# Reshaping a helical minibinder against a Shewanella DUF6942 protein

The target, a DUF6942 family protein from Shewanella: MIIGNPHANCCIYLPNVPSLPTAWHWQQADAMQQLLESNTNHWRKIWVISAKILDENHDWRVFLHMSLLHQCCFYCNEATHHPTATLQFYSGQAIAERLTGESLLANLKQHIIQDSHGRWHLPYFDYRQFPNVLIDELRQQLKKCRD

The starting minibinder, 82 residues long: QNYNEAEFQSIQTDVREQYYKKAHRYIKEGKADELIKLFKSSKEQAKVGEAIEKAIKEGKSRKEIKDIALAEYDKFIEKLEQ

The site centres on a target helix carrying R61, V62, F63, H65, M66, S67 and H70, flanked by loops that supply Q27, A29, D55, N57 and D59. Binder helix 1 lies across this surface, helix 2 sits against the stretch from R61 to M66, and helix 3 reaches A29. All structures and binding outcomes here are computed, and none is measured. Each round modifies the parent, meaning the best design so far.

## Round 1: E17->K and K40->T

With E17->K in helix 1 and K40->T in helix 2, the design ranks higher and becomes the parent. E17 only grazes target H70 and Q71, and the lysine finds no stable partner. T40 rests against target Q33 and H65, just as K40 does. These contacts don't explain the gain, and neither substitution can be credited alone.

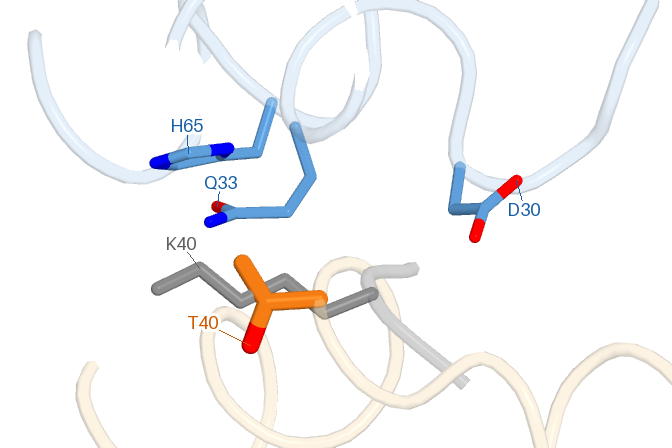
K40->T beside target D30, Q33 and H65, with the old side chain gray, the new one orange and target residues blue. Each close-up shows one of several predicted models, with close polar atoms joined by dashes; only those that persist from model to model count as bonds in the text.

## Round 2: F39->M and Q45->R

Pairing F39->M in helix 2 with Q45->R in helix 3 ranks far lower. In the parent, F39 lies against target M66 and Q45 against target A29, but the variant cannot be placed reliably. A flexible methionine may cover M66 less well than a ring, or arginine may sit badly beside the small, nonpolar alanine. Neither is kept.

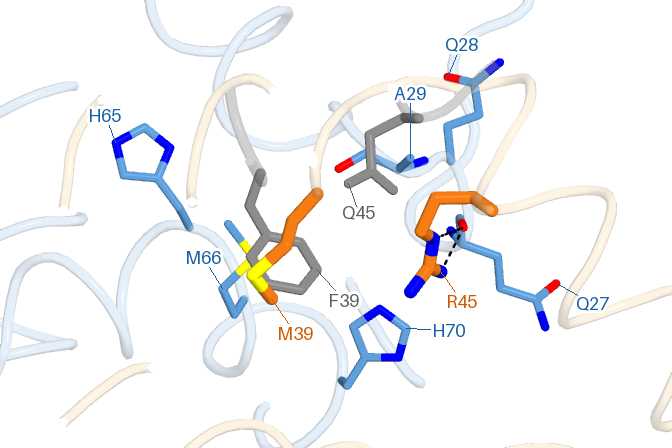
F39->M and Q45->R, with target residues including A29, H65 and M66.

## Round 3: A32->L and Q45->I

A32->L in helix 2 and Q45->I in helix 3 are together predicted to bind much more weakly, so the parent stays. No dependable binding geometry emerges. A32 just brushes target D59 and V62, and leucine could crowd that spot. Alternatively, branched isoleucine may fit against target A29 less well than glutamine does.

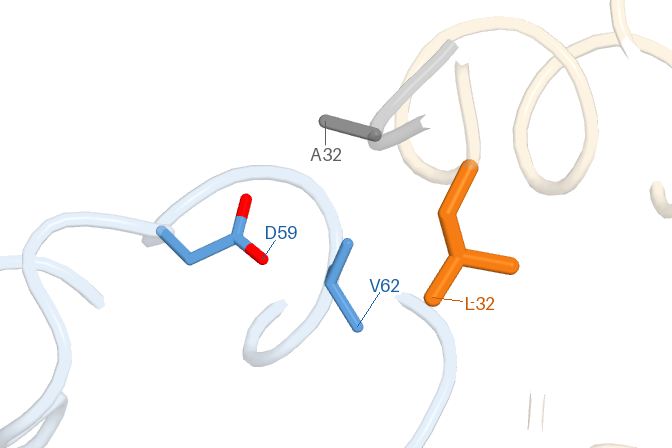
A32->L next to target D59 and V62.

## Round 4: R16->D and I36->R

The variant carrying R16->D in helix 1 and I36->R in helix 2 ranks far lower and is dropped, its placement uncertain. The parent's R16 hydrogen-bonds to target H70 and to the backbone of A29, H65 and M66, while I36 nestles among target R61, V62 and H65. Either change could hurt: aspartate lacks arginine's reach and donor groups, and R36 would bring positive charge close to target R61.

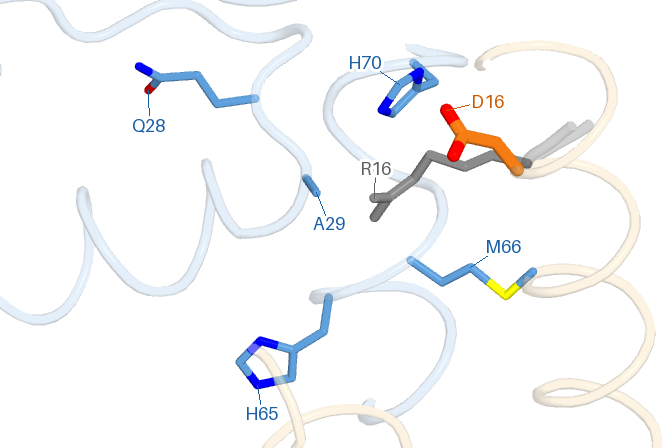
R16->D overlaid on the parent's pose, near target A29, H65, M66 and H70.

## Round 5: Y20->H and A32->F

Combining Y20->H in helix 1 with A32->F in helix 2 gives much weaker predicted binding, and both are discarded. Y20 occupies the middle of the site, hydrogen-bonding to target N57 and touching F63, M66 and S67. With no trustworthy model of the variant, we can only infer that histidine underfills this space or that phenylalanine is too large beside target D59.

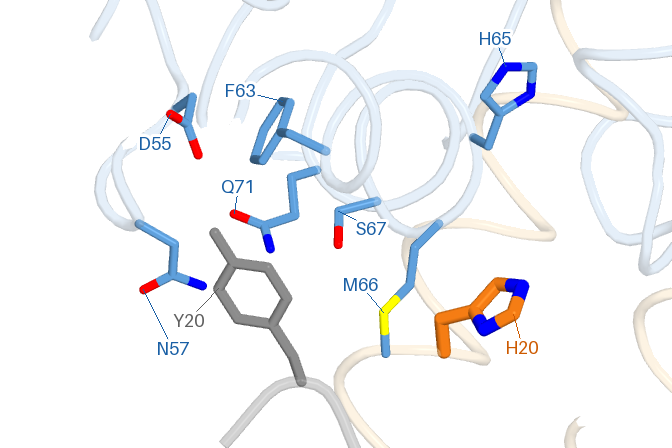
Y20->H superposed on the parent's pose, with target D55, N57, F63, M66 and S67.

## Round 6: S10->H and Q12->L

Two helix 1 substitutions, S10->H and Q12->L, rank far below the parent, which is retained. The variant has no well-defined position on the target. S10 has no lasting contact and Q12 merely skims target Q27 and A29, so the old contacts offer little explanation for so large a loss.

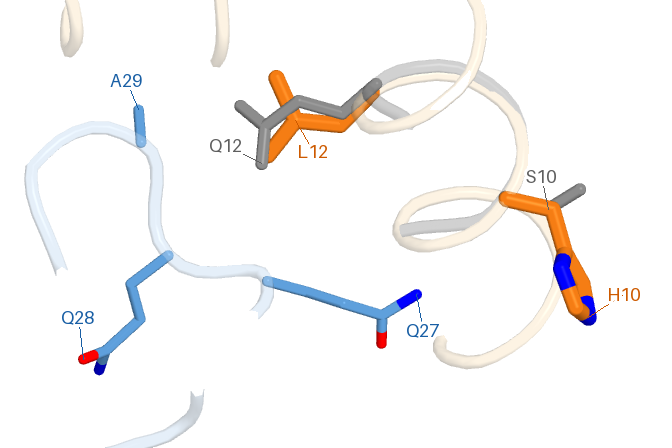
S10->H and Q12->L laid onto the parent's pose, with target Q27, Q28 and A29.

## Round 7: R16->E

On its own, R16->E is predicted to bind much more weakly and is rejected. The complex is no longer modelled with confidence. Arginine can donate hydrogen bonds to exposed backbone carbonyls, whereas glutamate would face them with negatively charged oxygens. That mismatch around target M66 and H70 is a likely cause, and it would fit the aspartate in round 4 too.

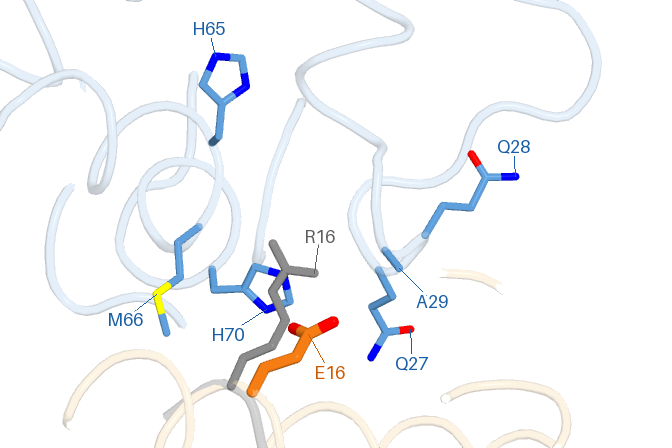
R16->E placed on the parent's pose, beside target A29, H65, M66 and H70.

## Round 8: A32->S

A32->S, near the start of helix 2, is predicted to bind more tightly. Alanine's glancing contact with target D59 and V62 gives way to a hydrogen bond with D59. Serine probably suits the spot because it offers the aspartate a donor while adding very little bulk. S32 joins K17 and T40 in the parent.

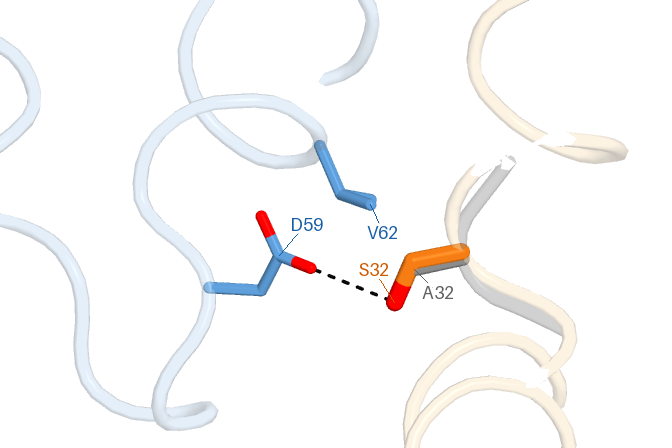
A32->S alongside target D59 and V62.

## Round 9: Q12->E

The helix 1 substitution Q12->E ranks lower and is not carried forward. Locally it looks attractive: E12 hydrogen-bonds to target Q27 and leans on H70, and binder Q9 also gains a bond to Q27. However, binder R16 loses its bonds to the target backbone at A29 and H65, along with its packing against M66. A negative charge one helical turn away may draw the arginine out of position.

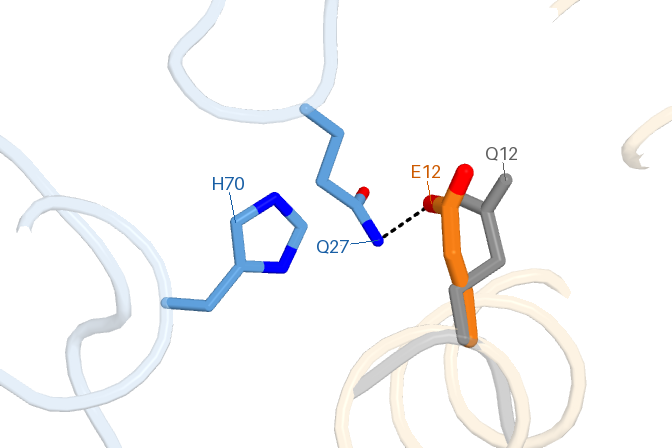
Q12->E near target Q27 and H70, with the old binder laid onto the new pose.

## Round 10: H24->Q and S32->A

Making H24->Q in helix 1 together with the reversion S32->A ranks far lower, leaving the parent unchanged. Q24 still touches target N57 but lacks histidine's hydrogen bond, and A32 gives up the bond to target D59. Further away, binder Q9 and Q12 gain bonds to target Q27, while R16 releases the backbone of target A29 and H65, and Y20 leaves target S67. The pair alone cannot tell us which substitution matters more.

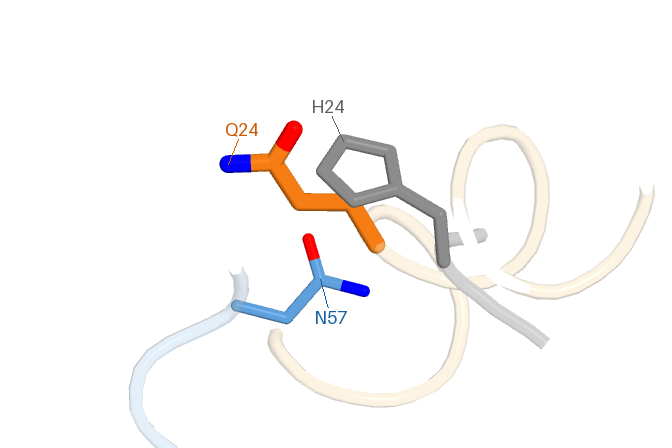
H24->Q beside target N57.

## Round 11: H24->Q

H24->Q by itself ranks about level with the parent, which keeps its histidine. Glutamine again holds the packing against target N57 without the hydrogen bond, so that bond appears dispensable while S32 is present. This points to the loss of serine in round 10, perhaps aggravated by giving up the bonds to N57 and D59 together.

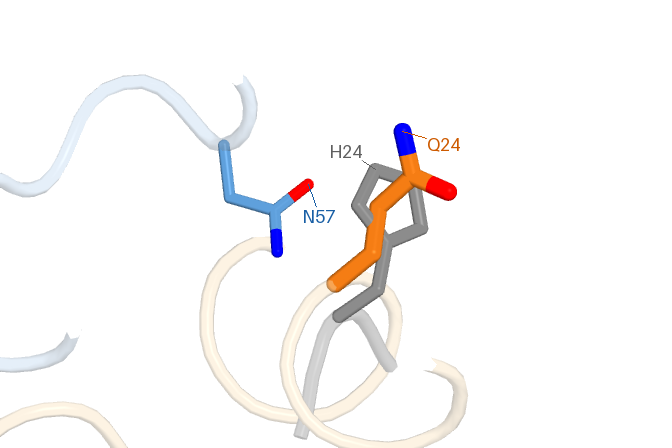
The single substitution H24->Q, with target N57.

## Round 12: I27->S

Near the end of helix 1, I27->S is predicted to bind much more weakly and is set aside. Isoleucine fills the space between target N57, D59 and V62, and the serine variant finds no convincing fit. A small polar side chain presumably leaves the nonpolar surface of V62 poorly covered.

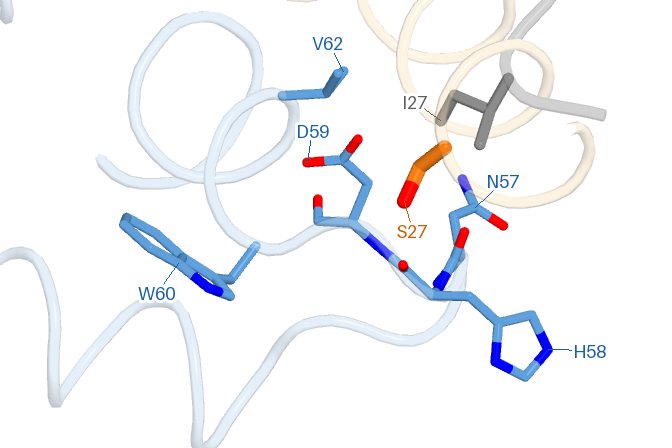
I27->S overlaid on the parent's pose, with target residues including N57, D59 and V62.

## Round 13: S32->I

With S32->I, the design ranks far lower, so serine stays. The variant's docking is unresolved, but isoleucine has no hydroxyl to offer target D59 and would put a branched hydrocarbon next to its charge. Crowding is plausible too, consistent with the leucine and phenylalanine tried here in combination with other changes.

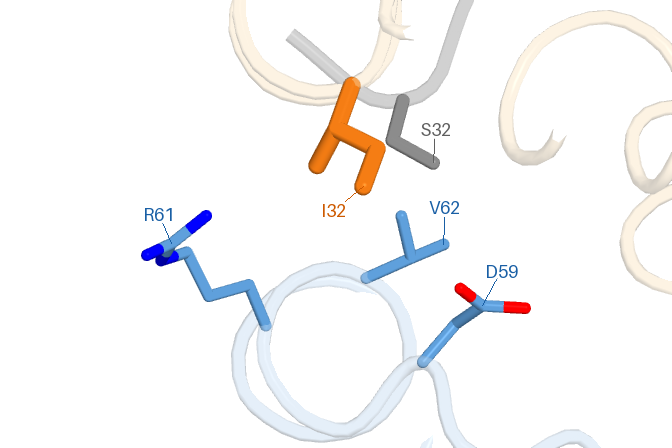
S32->I with target D59, R61 and V62.

## Round 14: S32->Y and D33->Y

The neighbouring helix 2 substitutions S32->Y and D33->Y yield much weaker predicted binding and are not adopted. In the parent, S32 bonds to target D59 and D33 forms a salt bridge with target R61. No reliable arrangement is found for the variant. Bulk at position 32, the missing charge at 33, or both could be responsible.

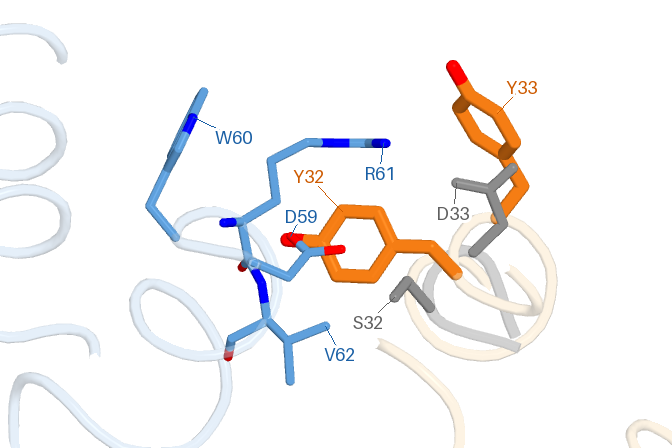
S32->Y and D33->Y superposed on the parent's pose, beside target D59, W60, R61 and V62.

## Round 15: Q12->N and A23->L

Two helix 1 substitutions, Q12->N and A23->L, are predicted to bind much more tightly, and both enter the parent. N12 hydrogen-bonds to target Q27, which glutamine hardly touches. L23 keeps alanine's contact with target M66 and probably covers more of its hydrophobic side chain. Binder Q9 gains a backbone hydrogen bond with target Q27, K17 meets target Q71, and Y20 settles against target D55, although Y19 leaves target M66.

Binder R16 also loses its bonds to the backbone of target A29 and H65, so that loss alone is unlikely to explain round 9. Here it keeps its packing on M66, and residue 12 is uncharged. How the gain divides between N12 and L23 is unknown.

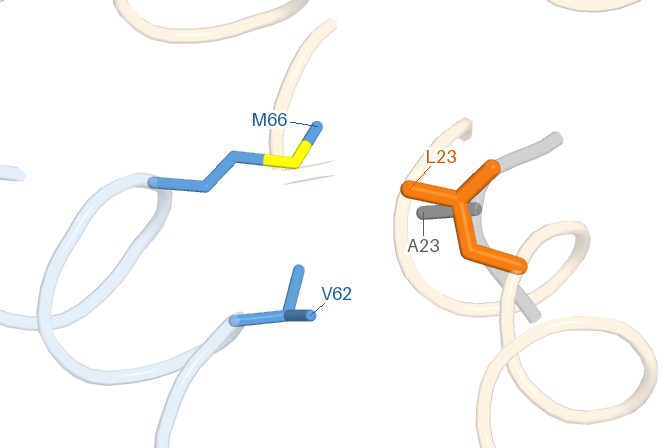
A23->L next to target V62 and M66.

## Round 16: R16->G and H24->Y

Introducing R16->G and H24->Y into helix 1 ranks far lower, and the parent stands. The variant cannot be positioned with any certainty. Glycine removes the side chain that engages target M66 and H70, and it may also loosen the helix. Tyrosine could be awkward against target N57, but its effect is not separated.

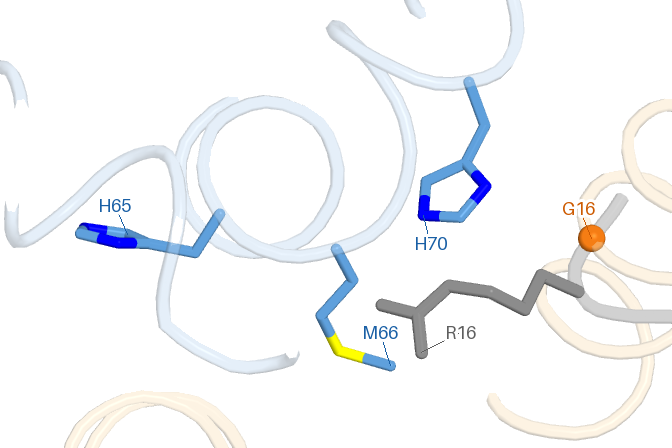
R16->G with target H65, M66 and H70.

## Round 17: R16->E

R16->E, now on the parent containing S32, N12 and L23, is predicted to bind much more weakly and is discarded. Again there is no credible bound model. The arginine's remaining interactions, packing and hydrogen bonding at target M66 and H70, seem to matter even with the improvements elsewhere.

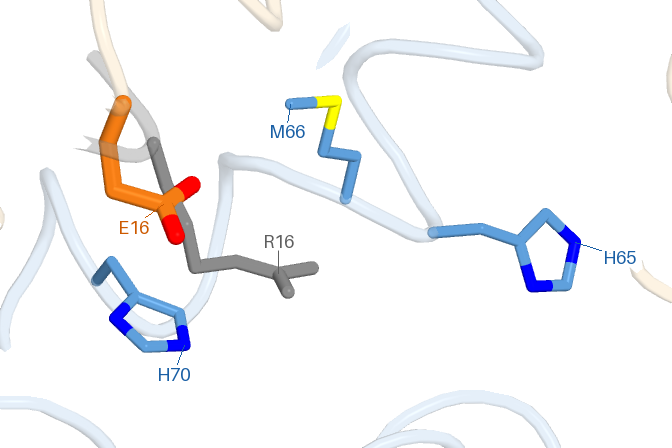
R16->E laid onto the parent's pose, near target H65, M66 and H70.

## Round 18: T13->I

T13->I in helix 1 ranks far below the parent and is not kept. Threonine both touches and hydrogen-bonds to target H70, whereas isoleucine contacts target N5. Binder Q9 and N12 lose their bonds to target Q27, and Y20 its bond to target N57, despite new packing of Q9 on W26 and Y20 on N57. The hydroxyl may help hold helix 1 in register.

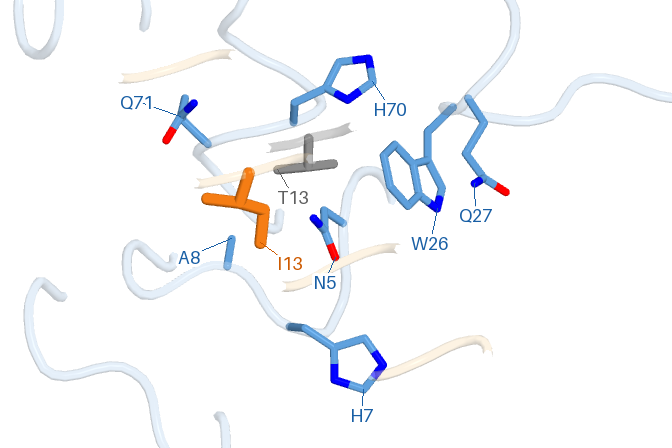
T13->I among target residues including N5, W26, Q27 and H70.

## What the predictions favor

The best design is the one from round 15, carrying Q12->N, E17->K, A23->L, A32->S and K40->T. It is predicted to bind far more tightly than the start, with a confidently modelled interface.

Its sequence: QNYNEAEFQSINTDVRKQYYKKLHRYIKEGKSDELIKLFTSSKEQAKVGEAIEKAIKEGKSRKEIKDIALAEYDKFIEKLEQ

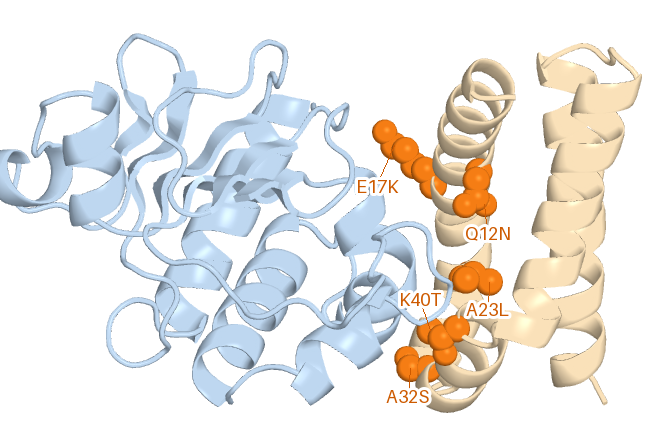
The whole final complex, with the target pale blue, the binder pale orange and side chains that differ from the start as orange spheres.

The predictions favor hydrophobic cover for target V62 and M66. Binder I27, L35 and I36 surround V62, L23 and F39 meet M66, and Y20 spans both while hydrogen-bonding to target D55 and N57. Among these positions, only 27 is tested alone, and there isoleucine is strongly preferred to serine.

Around that core, the models favor well-matched polar groups on the binder. The clearest cases are arginine at 16 for target H70 and the M66 backbone, threonine at 13 for H70, and a small donor, serine, at 32 for target D59. Neutral asparagine at 12, facing target Q27, and aspartate at 33, facing target R61, fit the pattern on less direct evidence. Position 24 accepts histidine or glutamine.

The changes to avoid, by these predictions, are acidic residues at 12 or 16, isoleucine at 13, a small polar residue at 27 and bulk at 32. A new hydrogen bond is best judged together with whatever shifts elsewhere in the interface.